# Mutating a minibinder against a bacterial cupredoxin

The target is a bacterial copper-binding protein of the cupredoxin family.

Target sequence: MSILPGTLRGSLLALALGAAAASCFSERSTVTPPEEDLCTGPARADVVVIRNFSFQPAQLRVSPGTRVTWVNCDTDPHTSTADAGGWDSPLLGSGAVFSRTFDRTGSFAYHCEPHPFMTASVVVE

Starting binder sequence: NFLYFYKKFKDKKYGKYLYIIAKYIAGMKSGRKRRRYIERIYRAMRRNPKYRELARLFKRYFLA

This is the structural model for those sequences.
């Protein structure tokens, strides 16, 4: 029993270090800039910034399979809520994010639920 | 009470929106932040002519 724990720990540690290192390296070493503040960085093709009671850009164009991220850069809370159904984020406080993958082509209009005058669309083409 | 506002009003078009806003306002602990939010949202509503009636109702019940 003591032989199995020691030998297994050695092998598991080596395997775990290898697997953990590969997993960490594939996720961290290839894409570990400090998470830039999405509110102050340059515009990104897959990000909608919520600021001054508006979605920026008001029309986001992406390809199928894109994971779109909304970030609330207002101090006031907002949602991303599809007009026709299909998604409804929780209420996003300042700095909070919500993401959704868009697999189908089309134009997907949405709004902020407490602020229905805030309107936008995701165009998947 | 804002829940009574929603039930009393029975405006299907705007009751939902006013209720959500009222719930958020009721949860705010800072009177200064609450007043600022009410004023900012009112100004934003007024910029969109499609929502002029909502802005009028909002002013009546939150800024009166």
């Amino acid at each position: 029993m003591s032989i199995l724990p020691g030998t297994l720990r050695g092998s598991l540690l080596a395997l775990a270090l290898g697997a953990a290192a590969a997993s960490c390296f594939s996720e961290r070493s290839t894409v570990t800039p400090p998470e830039e503040d999405l509110c102050t960085g340059p515009a990104r093709a897959d990000v909608v910034v919520i600021r001054n009671f508006s979605f920026q850009p008001a029309q986001l164009r992406v390809s199928p399979g894109t994971r779109v991220t909304w970030v609330n850069c207002d101090t006031d809370p907002h949602t991303s809520t599809a007009d026709a159904g299909g998604w409804d984020s929780p209420l996003l406080g300042s700095g909070a994010v919500f993401s959704r993958t868009f697999d189908r082509t089309g134009s997907f209009a949405y709004h902020c639920e407490p602020h229905p005058f805030m309107t936008a669309s995701v165009v998947v083409e | 009470n804002f829940l009574y506002f929603y039930k009393k009003f029975k405006d299907k078009k705007y009751g939902k929106y006013l209720y959500i806003i009222a719930k958020y306002i009721a949860g705010m602990k800072s009177g200064r932040k609450r007043r600022r939010y009410i004023e900012r949202i009112y100004r934003a509503m007024r910029r969109n002519p499609k929502y002029r009636e909502l802005a009028r109702l909002f002013k009546r019940y939150f800024l009166a």

Every structure and every effect on binding described here comes from computation, not experiment.

## Step 1: Position 24

Mutating Y to W at position 24, in the binder's second helix, was expected to enhance affinity greatly. The starting design could not be placed reliably on the target, whereas the mutant docked with W24 against the target's L91 and P114. A broad indole ring suits such nonpolar loop residues and may have helped settle the pose. This mutant became the baseline.

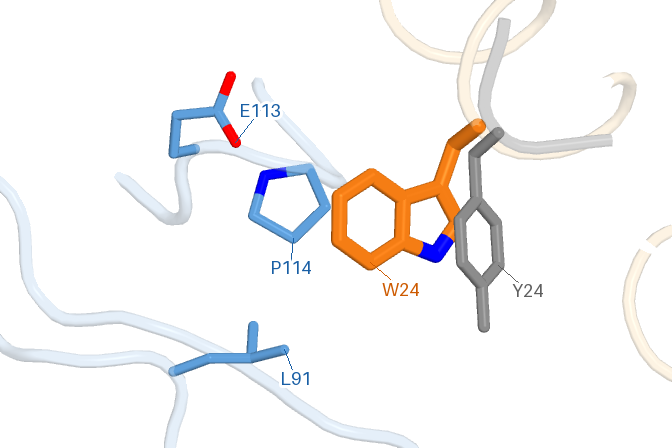
Y to W at position 24 near target L91, E113 and P114, with the old side chain in gray, the new one in orange and target residues in blue. These views use one predicted model apiece and draw its polar contacts as dashes; the discussion ignores those that don't recur across predictions.

## Step 2: Position 40

With R to Q at position 40, in the third helix, the binder badly underperformed the baseline in silico. R40 had lain against the target's F53 and formed a salt bridge with its D76; with Q40, the model found no convincing pose. Glutamine is shorter and uncharged, so losing the ion pair is a likely cause. R40 stayed.

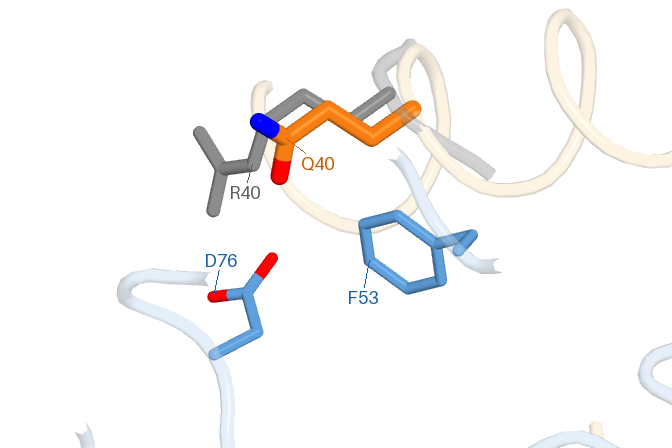
R to Q at position 40, beside target F53 and D76.

## Step 3: Positions 21, 40, 45 and 51

This step combined I to L at position 21, R to M at 40, M to F at 45 and Y to W at 51. Expected affinity fell sharply, and the set was dropped.

The binder's I21, M45 and Y51 had all touched the target's F117, with I21 also reaching P116, but the mutant had no dependable pose. Methionine cannot replace the salt bridge from R40 to target D76, and larger rings might crowd F117. No single mutation can be blamed.

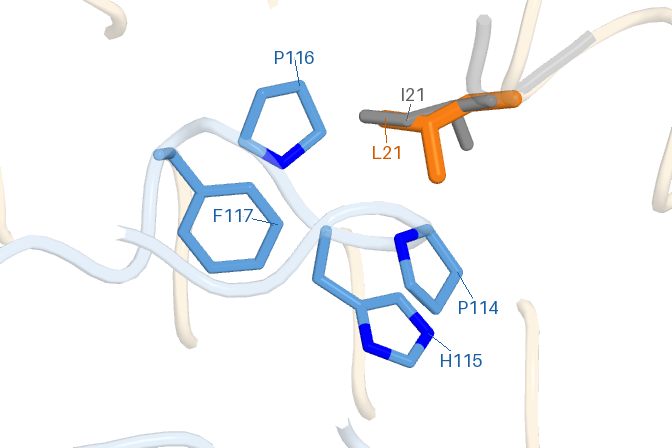
I to L at position 21, overlaid near target P114, H115, P116 and F117.

## Step 4: Position 44

Changing A to G at position 44, in the third helix, was expected to reduce affinity. The alanine methyl had nestled against the target's F53 and F117, while glycine only grazed those rings and N52. Removing the methyl probably left a gap, and glycine also tends to loosen helices. The baseline kept A44.

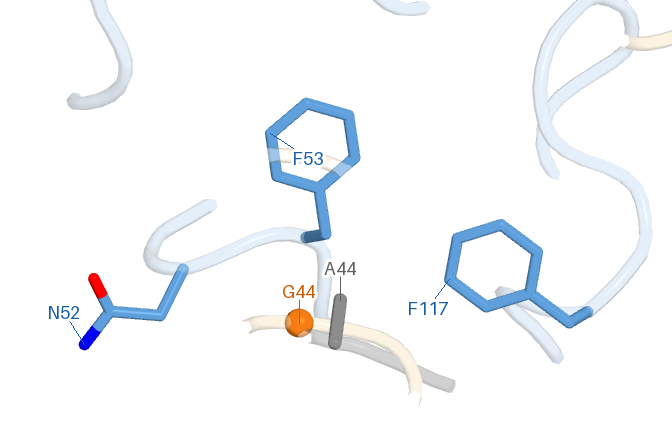
A to G at position 44, with target N52, F53 and F117.

## Step 5: Position 54

The mutation L to A at position 54, in the fourth helix, underperformed by a wide margin in silico and was discarded. L54 had reached the target's F117, and alanine made no lasting contact. Two other contacts vanished as well: binder Y17 with target F117, and binder I21 with target P116. This suggests that leucine helped hold its neighbors in place.

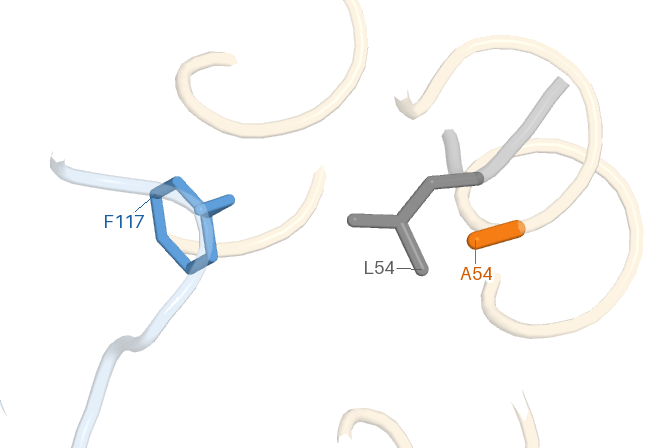
L to A at position 54, near target F117.

## Step 6: Positions 44, 47, 50 and 51

Next came A to I at position 44, R to E at 47, K to R at 50 and Y to E at 51. Together they were expected to reduce affinity severely, so the baseline stood.

No reliable complex emerged. Isoleucine may be too bulky where A44 met the target's F53 and F117, and glutamate is a poor substitute for Y51 beside nonpolar F117. The binder's R47 had only brushed target N52, and K50 had no consistent partner. The individual effects could not be separated.

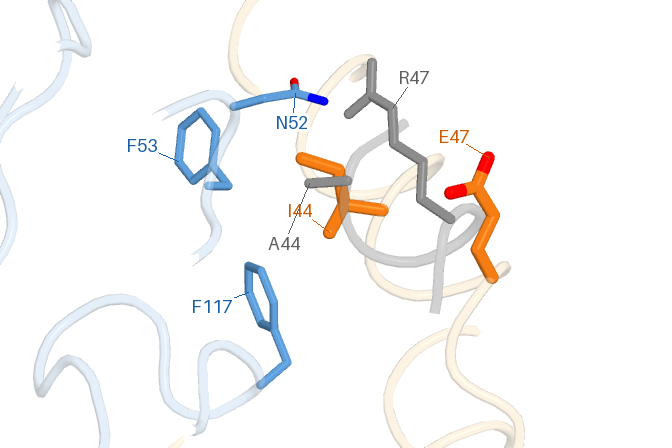
A to I at position 44 and R to E at 47, with target N52, F53 and F117.

## Step 7: Positions 17, 20, 44 and 54

A variant carrying Y to N at position 17, I to L at 20, A to V at 44 and L to M at 54 heavily underperformed in silico. It was not kept.

All four original residues had touched the target's nonpolar surface: Y17 at P116 and F117, I20 at P114 and P116, A44 at F53 and F117, and L54 at F117. Reshaping so much at once may have spoiled the fit, since the variant could not be placed with any certainty.

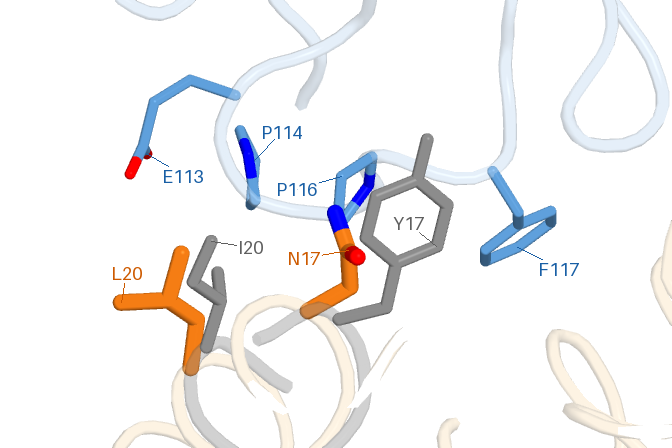
Y to N at position 17 and I to L at 20, overlaid near target E113, P114, P116 and F117.

## Step 8: Positions 17, 21, 45 and 51

Here the mutations were Y to A at position 17, I to M at 21, M to I at 45 and Y to N at 51. The combination was expected to enhance affinity and became the new baseline.

In the binder's second helix, A17 kept the contact with target P116 but gave up F117, while M21 touched both, as isoleucine had. I45 retained the contact with F117, and the loop residue N51 only skimmed that ring. Removing two bulky tyrosines may have let the aliphatic side chains fit better, though no mutation earned the credit alone.

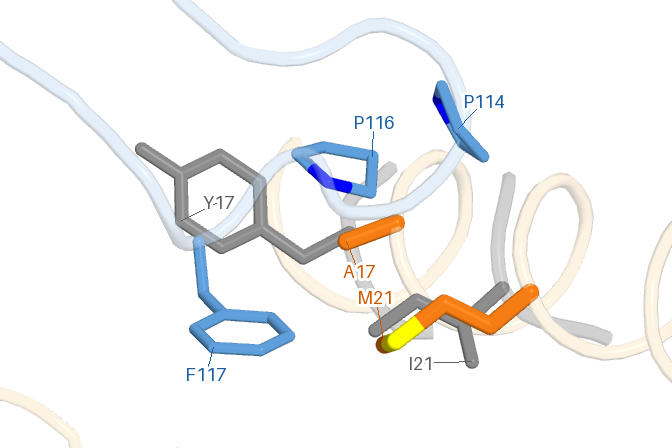
I to M at position 21 and Y to A at 17, overlaid near target P114, P116 and F117.

## Step 9: Position 28

Swapping M to V at position 28 gave a design that outperformed the baseline in silico. Neither side chain at this loop position made a sustained contact with the target, so the contacts do not explain the gain. V28 was carried into the baseline.

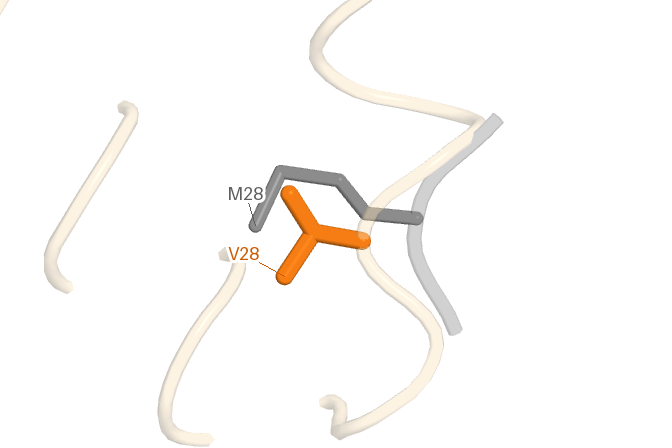
M to V at position 28, with no target residue close enough to show.

## Step 10: Position 11

Expected affinity dropped with D to N at position 11. This loop residue had no regular target partner before or after losing its negative charge, which left the cause unclear. D11 was retained.

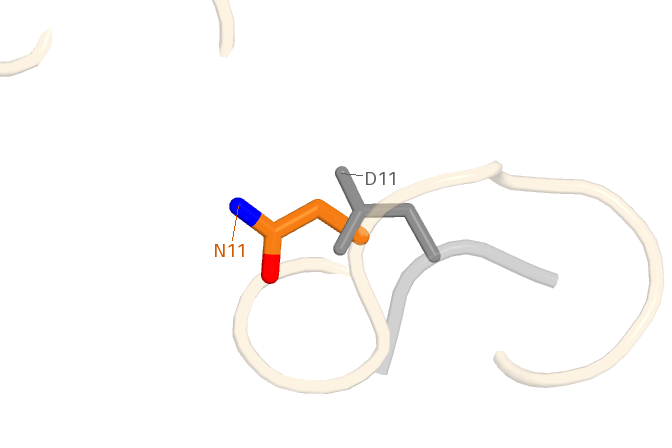
D to N at position 11, with no target residue nearby.

## Step 11: Positions 40, 44, 47 and 54

This step brought together R to K at position 40, A to G at 44, R to Y at 47 and L to I at 54. The result underperformed drastically in silico and was set aside.

In this baseline, binder R47 rested against target N52 and hydrogen-bonded to its backbone, while L54 only grazed F117. The mutant lost its well-defined pose. Lysine keeps the charge of R40 but may not match its reach to target D76, tyrosine may miss the N52 backbone, and G44 had already been unfavorable alone. Any of these could have contributed.

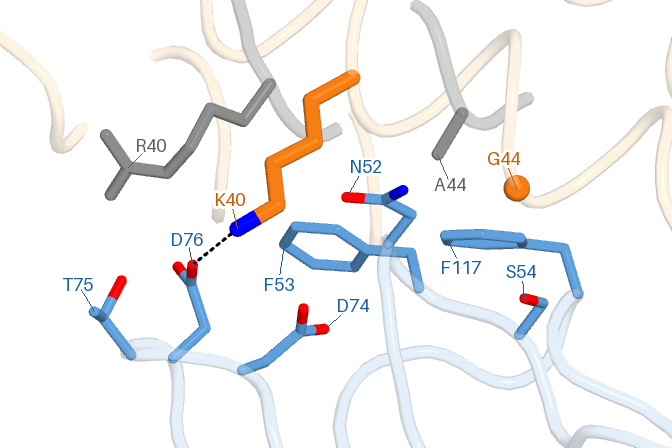
R to K at position 40 and A to G at 44, with target residues including N52, F53, D76 and F117.

## Step 12: Position 24

Mutating W to Y at position 24 left expected affinity essentially unchanged. W24 had touched the target's L91 and P114 and hydrogen-bonded to E113. Y24 lost L91, but still met P114, kept a hydrogen bond to E113 and leaned against that residue too.

Both side chains offer a ring and a hydrogen-bond donor, which may explain the tie. The advantage of tryptophan in step 1 therefore seems to have depended on the rest of the sequence. The baseline kept W24.

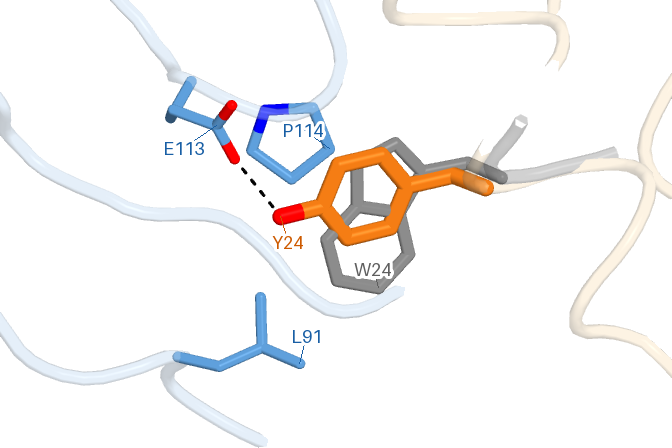
W to Y at position 24, with target L91, E113 and P114.

## Step 13: Position 60

The binder underperformed in silico after R to K at position 60, in the fourth helix. Both residues are positive and neither engaged the target consistently, so the contacts offer no explanation. R60 remained.

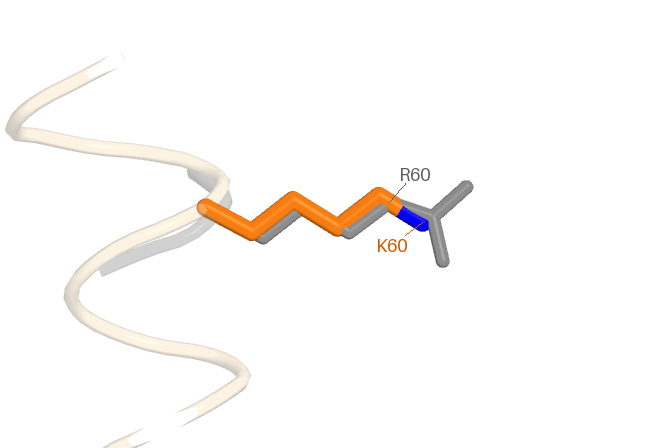
R to K at position 60, with no target residue in range.

## Step 14: Positions 37, 44, 45 and 47

The third helix received Y to F at position 37, A to V at 44, I to V at 45 and R to H at 47. A large reduction in affinity was expected, and none of these was adopted.

Binder Y37 had lain against the target's F53, D76 and H115 and hydrogen-bonded to H115; phenylalanine has no hydroxyl for such a bond. V44 adds bulk beside target F53 and F117, V45 offers F117 less surface, and H47 may fall short of the N52 backbone. The mutant had no trustworthy pose, so these remain possibilities.

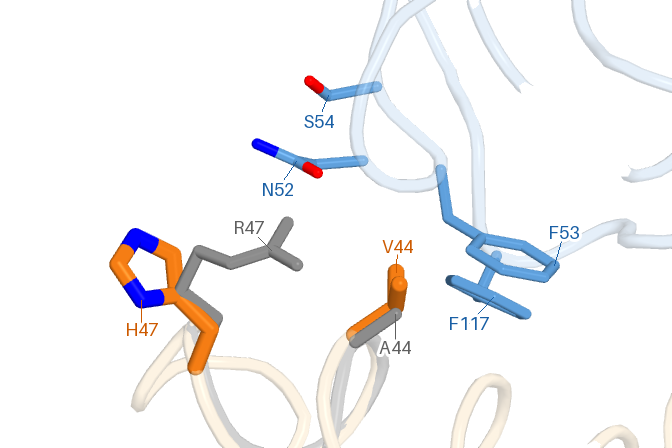
A to V at position 44 and R to H at 47, overlaid near target N52, F53, S54 and F117.

## Step 15: Position 9

The mutation F to I at position 9 was expected to reduce affinity steeply. Neither residue at this loop position held a contact with the target. The ring might support the binder's own fold, but the interface does not account for the loss. F9 stayed.

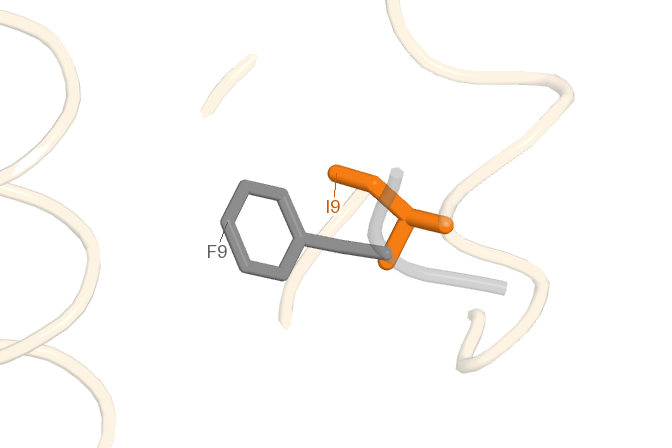
F to I at position 9, with no target residue close by.

## Step 16: Position 6

With Y to L at position 6, in the first helix, the binder performed about as well as the baseline in silico. Neither side chain had a stable target contact, consistent with a tolerant position. The baseline kept Y6.

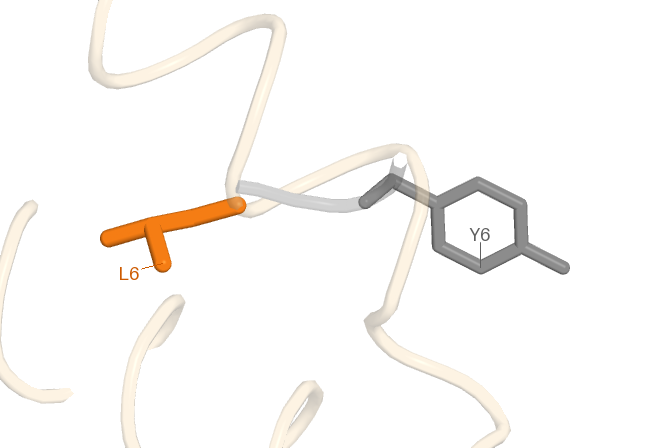
Y to L at position 6, with no target residue near enough to draw.

## The final design

The best design was the baseline from step 9, which carried A17, M21, W24, V28, I45 and N51 in place of the starting residues. It far outperformed the start in silico and had a confidently predicted interface.

Final binder sequence: NFLYFYKKFKDKKYGKALYIMAKWIAGVKSGRKRRRYIERIYRAIRRNPKNRELARLFKRYFLA

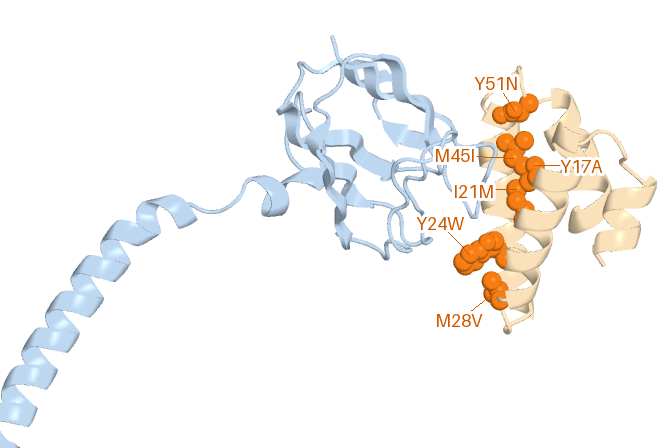
The final complex, with the target in pale blue, the binder in pale orange and the mutated side chains as orange spheres.

## What this target wants

The predictions favor nonpolar coverage of the target's F53, P114, P116 and F117. The binder's second helix supplied A17, I20 and M21 around the prolines, plus a ring with a hydrogen-bond donor at position 24, near target E113; W and Y served equally in the final background. The third helix placed I41 against target F53, H115 and F117, I45 against F117, and a small A44 against both phenylalanines.

Polar contacts completed the modelled interface: binder R40 with target D76, Y37 with H115, and R47 with the backbone of N52. Of these three binder residues, only R40 was tested alone.

The predictions argue against removing the charge at binder position 40, using glycine at 44 or trimming L54 to alanine. Larger residues at 44 are suspect, though they appeared only in combinations. Away from the interface, the predictions also favor keeping F9, D11, V28 and R60, so a residue without target contacts should not be assumed free to change.